Questions on an antibody Fv and a nuclease-like fungal domain

Our target is a PD-(D/E)XK nuclease-like domain-containing protein from Pleosporales, possibly one domain of a longer chain: MRQFYRRPYLHPRYMQQRSTWTLLQTTSAKPIPNFAPPYKDDPSGPKIVNFSINLVPPYGSSLESAIHGLLLHEPPQFLSINQTLNEAYEKPAAISIETKKGFYEEEDARFKLGMWVTAWQNRVAALRLTEKLVCTPLPGLIVFAHEWWLYWIVDQETAVDIIEFPISIGCTMTITGCYRIRYLLGVWIPETFLLWFKDKVLGLQEAE
Our binder is an antibody Fv, a heavy-chain and a light-chain variable domain, and it starts as: VH: DVQLQESGPSLVKPSQTLSLTCSVTGDSISIDEWSWIRKFPGNRLEYMGFVDNYGDTGYNPSLKSRISITRDTSKNQYYLDLNSVTTEDTATYYCANLRYGYWGQGTLVTVSA VL: DIVLTQSPATLSVTPGNSVSLSCRASQSVSASLHWYQQKSHESPRLLIKYIKILESGIPSRFSGSGSGTDFTLSINSVETEDFGMYFCQQFHDDTSTFGGGTKLEIK

Structure prediction before any mutation:
């Protein structure tokens, strides 16, 4: 398990702590069936992306407490903040990443990413005992060789995911591209997700 | 397998600084938070403080003027310095990663003249 | 400071019987409560995290329950290896404190 460095989003406390982010390989974990969106024409089984960037709540923080408060009454088969049951059950998957060899696989990658992120949205909605969260879209990435593309996953009425305009965020073959990817994934997208997650999923109104 | 081992002197004189080292194997201390806890005679446990993956620290307010926790990631070690000790600082000192329940064996430090 | 009060201070039990150990917090700690076992000359061992989640490798005769301020560690059919000290720990709102402990001893 690896972690990205992250700017602090903390109030001063007697134990000064910061949220961190970690890159996880997700290829060994299937979505809990209850949260997988229906797709009746696909016999190949559950869709799984390659990686995710997960929030690591600081030990003893109000963020960690709130996550475990949501999970407190969950039975073992649903004991996860995410759509999967694995060791990262307490680490929300903020950014999902699908990797492909080339653009000829783009349609498959979009489908996998959409299904995976929609399952996450369904899981979180079930934890809140509410209808789907209105605050969409959620970010996802498709990486074609060295080119990194940002997609937005928007859940439509039919549970078929629509990914809004893809944006190339950088290419790892250039220094400028690497810095752009690092900033977006290390700062801007995680900060935006964290504010949304605290407010809409956990009900914590501290940053506003 | 993660293992933590405390080391340092077992006897410290009053007014001196208590200095301990925690050596960690099986995991990197540059990931997650690493803590010091002590157990007094009579079985009372006290959380002392931590160092995190950024090198930032947090301390128990009762110790804040006297405690320093540092690390050396190249040696995979982190350290406790407790200044101006008194006989009331006699305790068994543990290093730990509390998120995953990893604890060292503990080292008894006696403060006496 | 959040004070954790464990009771009883000492609990004598014959192996095979079941026991419950109490931990009461001076204010709500949400789900941020762990239970530890410490036997003589050993380091603390994490038994239960977040009130009720059994740590890997801990026997199923241990269980945890409670909410808010009142928490219980239960041991169904105590075995001779279970004797020792038991501590609760809270880590709510960037603080951390331990209870005074309950000594579980053979009757």
């Amino acid at each position: 398990m690896r972690q990205f460095y992250r700017r602090p989003y903390l109030h001063p406390r007697y134990m000064q702590q910061r949220s961190t982010w970690t890159l996880l390989q997700t290829t060994s974990a299937k979505p809990i069936p209850n949260f997988a969106p229906p797709y009746k024409d696909d016999p190949s089984g559950p869709k799984i992306v390659n990686f995710s960037i997960n929030l690591v709540p600081p030990y003893g923080s109000s963020l960690e407490s709130a996550i475990h408060g949501l999970l407190l009454h969950e039975p073992p088969q649903f004991l996860s903040i995410n759509q999967t049951l694995n060791e990262a059950y307490e680490k929300p998957a903020a950014i999902s990443i699908e990797t492909k060899k080339g653009f000829y696989e783009e349609e498959d990658a979009r489908f996998k990413l959409g299904m995976w992120v929609t399952a996450w949205q369904n899981r979180v909605a079930a934890l809140r005992l509410t209808e789907k969260l209105v605050c969409t879209p959620l970010p996802g990435l498709i990486v074609f060789a060295h080119e990194w593309w940002l997609y937005w996953i928007v859940d439509q009425e039919t549970a078929v995911d629509i990914i809004e305009f893809p944006i190339s965020i950088g290419c790892t073959m250039t220094i400028t591209g690497c810095y752009r990817i690092r900033y977006l994934l290390g700062v801007w997208i995680p900060e935006t997700f964290l504010l949304w997650f605290k407010d809409k999923v956990l009900g914590l109104q501290e940053a506003e | 397998d993660v293992q933590l081992q405390e080391s340092g002197p077992s006897l410290v004189k009053p007014s001196q600084t208590l200095s301990l080292t925690c050596s960690v194997t099986g995991d990197s201390i540059s990931i997650d938070e690493w803590s010091w806890i002590r157990k007094f005679p009579g079985n009372r446990l006290e959380y002392m403080g931590f160092v995190d993956n950024y090198g930032d620290t947090g301390y128990n307010p009762s110790l804040k003027s006297r405690i320093s926790i540092t690390r050396d990631t190249s040696k995979n070690q982190y350290y406790l310095d407790l200044n101006s000790v008194t006989t009331e600082d006699t305790a068994t000192y543990y290093c730990a990663n509390l998120r995953y329940g990893y604890w060292g064996q503990g080292t008894l430090v006696t403060v006496s003249a | 400071d959040i004070v954790l009060t464990q009771s009883p201070a000492t609990l004598s039990v014959t192996p095979g019987n079941s026991v419950s150990l109490s931990c009461r917090a001076s204010q709500s700690v949400s789900a941020s409560l762990h239970w530890y076992q410490q036997k003589s000359h050993e380091s603390p061992r994490l038994l239960i995290k977040y009130i009720k989640i059994l740590e890997s490798g801990i026997p199923s005769r241990f269980s945890g329950s409670g909410s808010g301020t009142d928490f219980t560690l239960s041991i169904n059919s105590v075995e001779t290896e279970d004797f020792g000290m038991y501590f609760c720990q809270q880590f709510h709102d960037d603080t951390s404190t331990f209870g005074g402990g309950t000594k579980l001893e053979i009757k």

Residues are numbered sequentially along each chain shown, so these are not standard antibody numbers. The structures here are computed, and so is every verdict on binding, which is read from those models and not from any experiment.

Consider the site first. The antibody faces a long loop near the start of the target, running roughly from Tyr5 to Ser19, then a turn at Pro57 to Ser61 and the helix that follows it. The surface is mixed: tyrosines and prolines offer flat, greasy faces, Arg7, Arg13 and Arg18 carry positive charge, and Glu64, Glu74 and Glu90 carry negative charge. In the starting model the heavy chain covers Gln17, Arg18 and Tyr59, while the light chain lies along the helix. Each trial below alters the best design so far, and we ask what follows.

Q: Trial 1 makes the replacement R99S in the third heavy-chain loop. Would the binder bind better or worse after it?

A: Worse, apparently, and by a wide margin in the prediction; the starting design stays. Heavy-chain Arg99 forms a salt bridge with the target's Glu64, hydrogen-bonds to the backbone of Pro57 and packs against Tyr59. With serine, the model no longer settles on a trustworthy placement, so no new contacts can be read. A likely reason is that serine is too short and has no charge to offer Glu64.

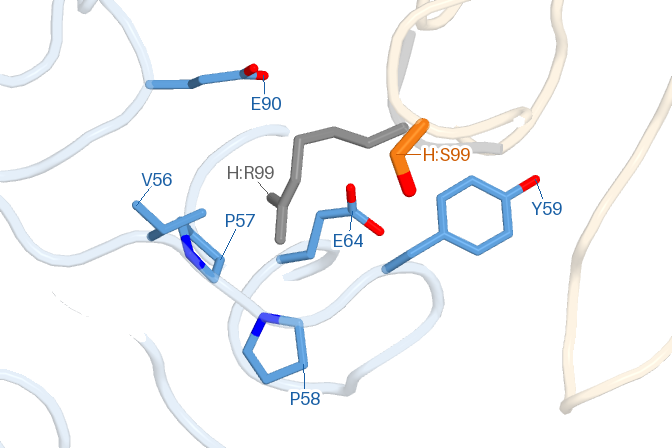
Heavy-chain R99S, with the old side chain in gray, the new one in orange and target residues including Pro57, Tyr59 and Glu64 in blue. The close-ups each come from a single predicted structure, whose polar contacts are dashed; the text counts only contacts that most of the models share.

Q: Trial 2 makes the replacement E33Q in the first heavy-chain loop. Is it positive, negative or null for affinity?

A: Positive, most likely, so the predicted gain is carried forward. Heavy-chain Glu33 hydrogen-bonds to the target's Gln17 and packs on it. Gln33 instead hydrogen-bonds to the backbone of Tyr59 and packs on that ring, as the whole pose shifts. Glutamine is nearly the same size but neutral, and losing a negative charge that had no positive partner here may help.

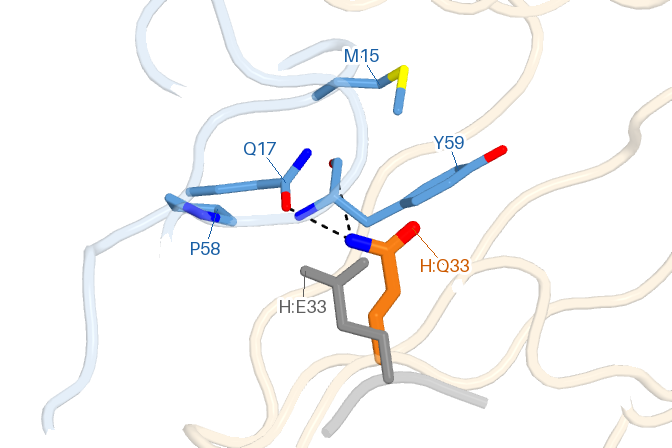
Heavy-chain E33Q, shown with the target's Met15, Gln17, Pro58 and Tyr59.

Q: Trial 3 makes the replacement Y50D in the second light-chain loop. We are deciding which designs to keep, so should this variant bind the target worse than the best design so far?

A: Yes, worse than the reference, by prediction, and it is set aside. Light-chain Tyr50 hydrogen-bonds to the target's Glu64 and packs on Glu64 and His68. Asp50 holds on to His68 but loses Glu64 and comes close to Glu90, a like charge. The pose shifts, and new salt bridges appear elsewhere, from heavy-chain Asp52 to Arg18 and from light-chain Lys49 to Glu90, without rescuing the result. Presumably a small acid suits this acidic patch less well than a broad, neutral ring.

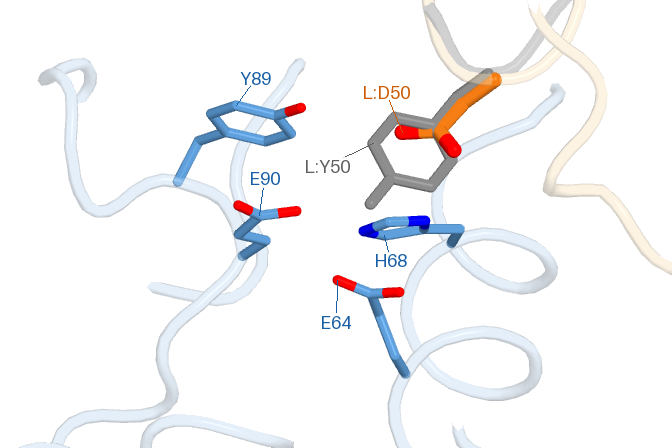
Light-chain Y50D, shown with the target's Glu64, His68, Tyr89 and Glu90.

Q: Trial 4 makes the replacement I53Y, also in the second light-chain loop. How would it change the interaction with the target?

A: It would weaken it, according to the model, so isoleucine remains. Light-chain Ile53 packs on the target's Leu79 and Tyr89. Tyr53 keeps Leu79 and gains a hydrogen bond to the backbone of Leu71, but gives up Tyr89. The bulkier, more polar side chain probably fits this greasy spot less well, and the added hydrogen bond does not appear to make up for it.

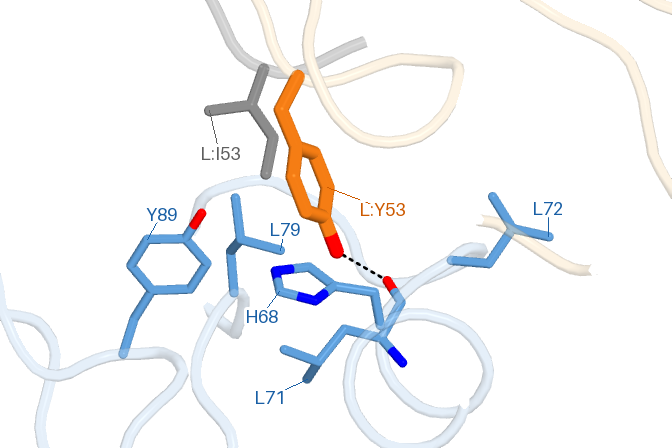
Light-chain I53Y, shown with target residues including Leu71, Leu79 and Tyr89.

Q: Trial 5 combines Y100L in the third heavy-chain loop with H92Y, D93G and T95F in the third light-chain loop. Would the binder bind better or worse after these?

A: Worse, apparently, and far worse at that; the prediction gives no reason to keep the set. Before the change, heavy-chain Tyr100 hydrogen-bonds to the target's Lys91 and light-chain His92 to Ser65, light-chain Asp93 only grazes Gly60, and light-chain Thr95 has no lasting contact. Afterwards the model finds no dependable placement for any of the four. Leucine cannot replace tyrosine's hydrogen bond, which may contribute, but nothing here separates the four replacements.

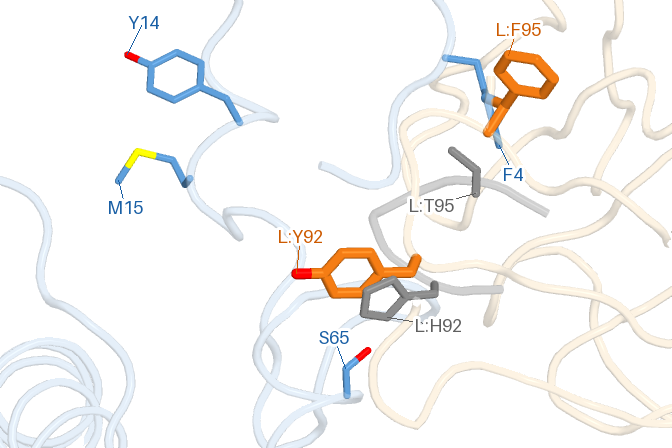
Light-chain H92Y and T95F, shown with the target's Phe4, Tyr14, Met15 and Ser65.

Q: Trial 6 makes the replacement L98Q in the third heavy-chain loop. Is it positive, negative or null for affinity?

A: Positive, most likely, and this predicted improvement becomes the best design so far. Yet heavy-chain Leu98 packs on the target's Tyr59, and Gln98 does the same. The listed contacts do not explain the gain, so we should take the result without inventing a cause.

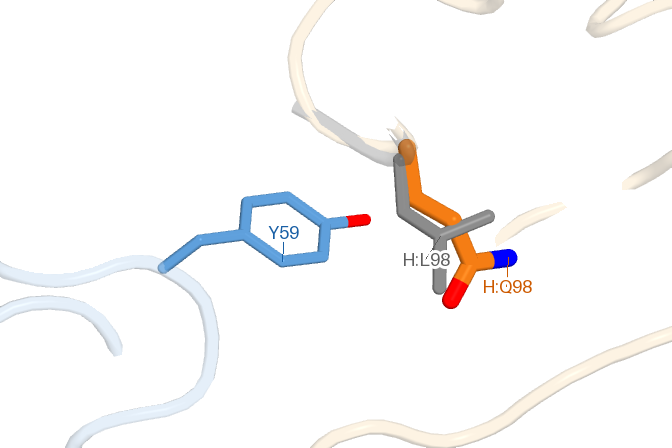
Heavy-chain L98Q, shown with the target's Tyr59.

Q: Trial 7 returns to the first heavy-chain loop with Q33R. To decide whether to keep it, should this variant bind the target worse than the best design so far?

A: No, about the same as the reference, as far as the model can tell, and glutamine is retained. Heavy-chain Gln33 hydrogen-bonds to the target's Gln17 and to the backbone of Tyr59. Arg33 keeps the Tyr59 bond and packs on Pro58, but loses Gln17 and sits near Arg18, another positive charge. The pose shifts, and light-chain His92 loses its hydrogen bond to Ser65. Perhaps the new packing offsets the repulsion.

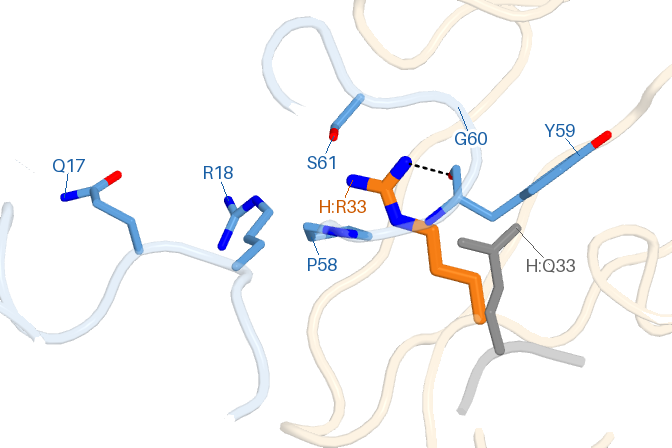
Heavy-chain Q33R, shown with target residues including Gln17, Arg18, Pro58 and Tyr59.

Q: Trial 8 makes the replacement K49R, in the light-chain framework just before the second loop. How would it change the interaction with the target?

A: It likely wouldn't change it, on this prediction, and lysine stays. Light-chain Lys49 only brushes the target's Tyr89; Arg49 lightly touches Tyr59 as well, in a somewhat shifted pose. One positive side chain replaces another at the edge of the interface, so a small effect is unsurprising.

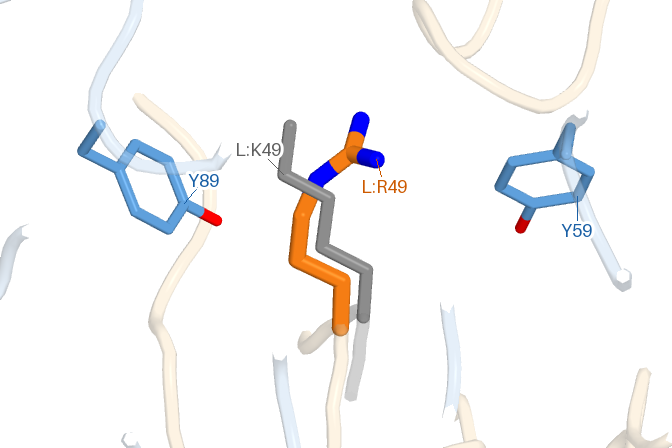
Light-chain K49R, shown with the target's Tyr59 and Tyr89.

Q: Trial 9 combines D56Y in the second heavy-chain loop with I51Y and I53W in the second light-chain loop and D94V in the third. Would the binder bind better or worse?

A: Worse, apparently, with a large predicted loss, so all four are dropped. Heavy-chain Asp56 forms a salt bridge with the target's Arg18, light-chain Ile51 packs on Leu72, Ile53 packs on Leu79 and Tyr89, and Asp94 pairs backbone to backbone with Gly60. The variant has no reliable pose in which to look for replacements. Tyrosine has no negative charge for Arg18, one plausible cost among several that cannot be told apart.

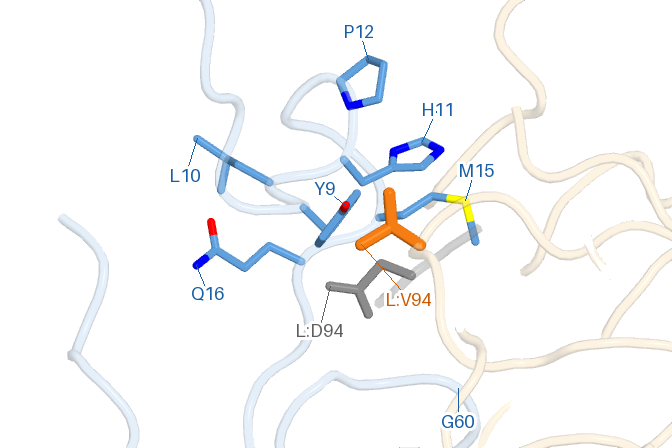
Light-chain D94V, laid onto the earlier design's pose, with target residues including His11, Pro12, Met15 and Gly60.

Q: Trial 10 makes the replacement D94E in the third light-chain loop. Is it positive, negative or null for affinity?

A: Null, most likely, so the model offers no reason to swap, and aspartate stays. Light-chain Asp94 and Glu94 both make the backbone-to-backbone hydrogen bond with the target's Gly60, though the pose shifts. The charge is also unchanged, which probably explains why one extra carbon matters little.

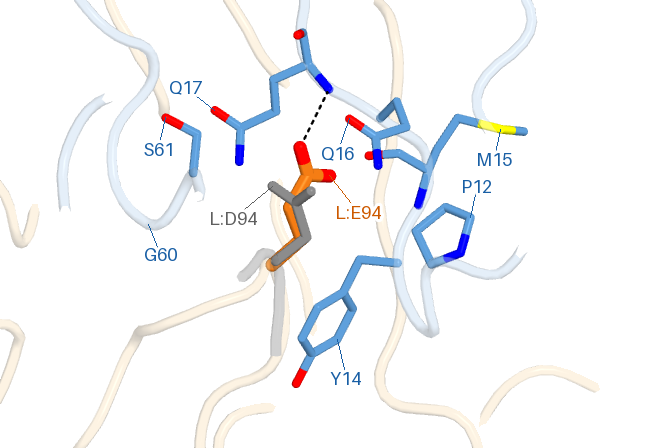
Light-chain D94E, shown with target residues including Tyr14, Met15, Gln17 and Gly60.

Q: Trial 11 combines four heavy-chain replacements: Q33E in the first loop, Y54F and G58Y in the second, and Q98G in the third. Should this variant bind the target worse than the best design so far?

A: No, about the same as the reference, by prediction, and it is not carried forward. Heavy-chain Glu33 keeps the hydrogen bond to the backbone of the target's Tyr59 but loses Gln17. Phe54 still packs on Arg18 and Thr20, without tyrosine's bond to the backbone of Ser19. Residue 58 has only faint contacts before and after. Gly98 swaps packing on Tyr59 for a hydrogen bond from its own backbone. The pose shifts and light-chain Ile53 loses Leu79. Gains and losses may cancel, but the individual effects stay hidden.

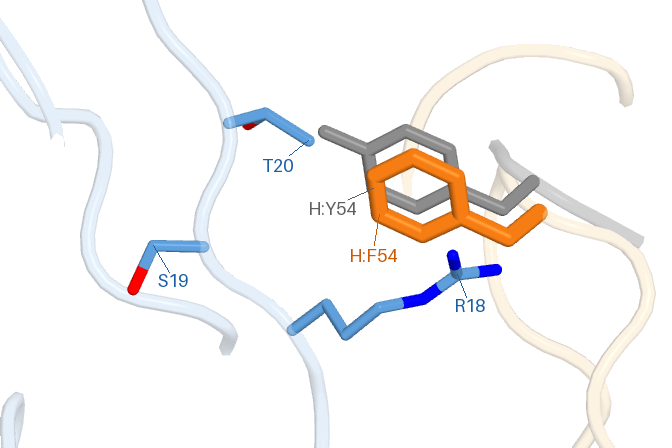
Heavy-chain Y54F, shown with the target's Arg18, Ser19 and Thr20.

Q: Trial 12 makes the replacement R99K in the third heavy-chain loop. How would it change the interaction with the target?

A: It likely wouldn't change it, in the model's estimate, and arginine is kept. Heavy-chain Arg99 now has salt bridges with the target's Glu64 and Glu90, a bond to the backbone of Pro57 and packing on Tyr59. Only the packing remains for Lys99, in a shifted pose. Lysine is still long and positive, unlike the serine of trial 1, and that may be what makes it tolerable.

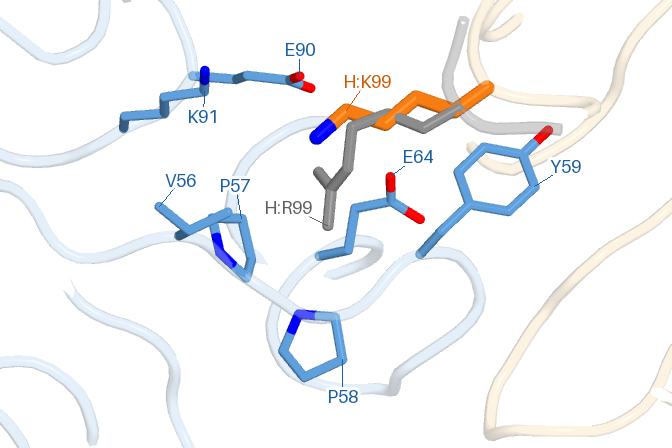
Heavy-chain R99K, shown with target residues including Pro57, Tyr59, Glu64 and Glu90.

Q: Trial 13 combines Y54F and Y59V in the second heavy-chain loop with S30L in the first light-chain loop and T95Y in the third. Would the binder bind better or worse?

A: Better, by prediction, and the four together form the new best design so far. Heavy-chain Phe54 packs on the target's Arg18, Ser19 and Thr20, while Val59, like the tyrosine before it, hardly meets Tyr14. Light-chain Leu30 now packs on Ser65, and Tyr95 packs on His11, Pro12 and Tyr14, where threonine had no steady partner. Heavy-chain Tyr47 and Phe50 also gain Tyr14, and Asp56 gains Met15. Added greasy and aromatic surface is a reasonable explanation, but credit belongs to the set.

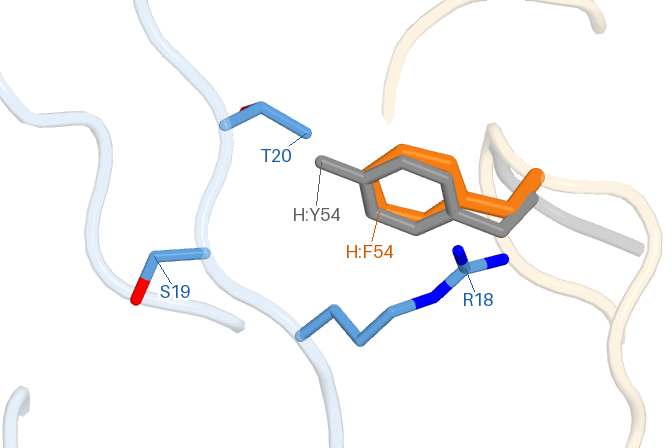
Heavy-chain Y54F, shown with the target's Arg18, Ser19 and Thr20.

Q: Trial 14 combines N53R and D56F in the second heavy-chain loop, R99S in the third, and V29I in the first light-chain loop. Is the set positive, negative or null for affinity?

A: Negative, most likely, and strongly so in the prediction; the design from trial 13 stands. Heavy-chain Arg53 gains packing on the target's Thr20. Phe56 packs on Arg18 but loses the salt bridge and Met15. Ser99 keeps Tyr59 but loses Glu64 and Pro57, and light-chain residue 29 has no steady contact either way. The pose shifts: new salt bridges reach Arg18 from heavy-chain Asp52 and light-chain Asp94, while heavy-chain Tyr47 and Phe50 lose Tyr14. Two lost charge pairings may well matter, though the shares cannot be divided.

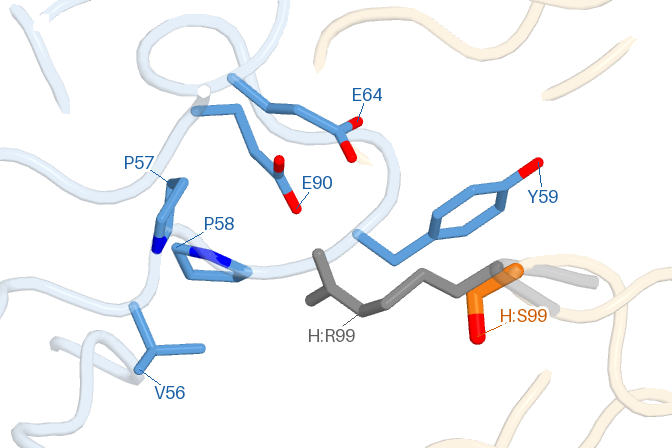
Heavy-chain R99S, shown with target residues including Pro57, Tyr59, Glu64 and Glu90.

That was the last trial. The overall best is the design from trial 13, predicted to be far better than the start. It carries heavy-chain E33Q, Y54F, Y59V and L98Q and light-chain S30L and T95Y: VH: DVQLQESGPSLVKPSQTLSLTCSVTGDSISIDQWSWIRKFPGNRLEYMGFVDNFGDTGVNPSLKSRISITRDTSKNQYYLDLNSVTTEDTATYYCANQRYGYWGQGTLVTVSA VL: DIVLTQSPATLSVTPGNSVSLSCRASQSVLASLHWYQQKSHESPRLLIKYIKILESGIPSRFSGSGSGTDFTLSINSVETEDFGMYFCQQFHDDYSTFGGGTKLEIK

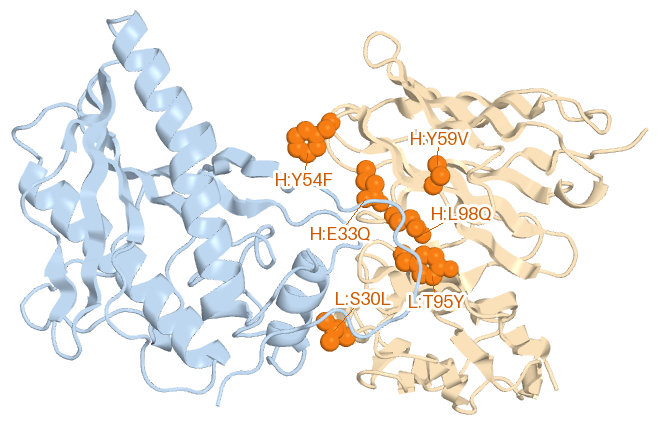
The whole final complex, target in pale blue and binder in pale orange, with the side chains that differ from the start as orange spheres.

So what does this target want from a binder? The predictions favor a long, positive side chain at heavy-chain 99, facing Glu64 and Tyr59: arginine or lysine serves, and serine alone is very costly. At heavy-chain 33 they favor neutral glutamine over the original glutamate, though arginine does about as well. Glutamine also beats leucine at heavy-chain 98, for reasons the contacts do not show.

On the light chain, they favor tyrosine over aspartate at 50, beside Glu64 and His68, and isoleucine over tyrosine at 53, against Leu79 and Tyr89. An acid of either length suits 94, and either basic residue suits 49.

Other lessons are less certain, because the replacements came in groups. Phenylalanine at heavy-chain 54, leucine at light-chain 30 and tyrosine at light-chain 95 belong to a favored set. Aspartate at heavy-chain 56 pairs with Arg18, and both sets that remove it fare far worse. What to avoid, then, is a short, neutral residue at heavy-chain 99, an acid at light-chain 50 near Glu90, and, more tentatively, giving up the negative charge that faces Arg18.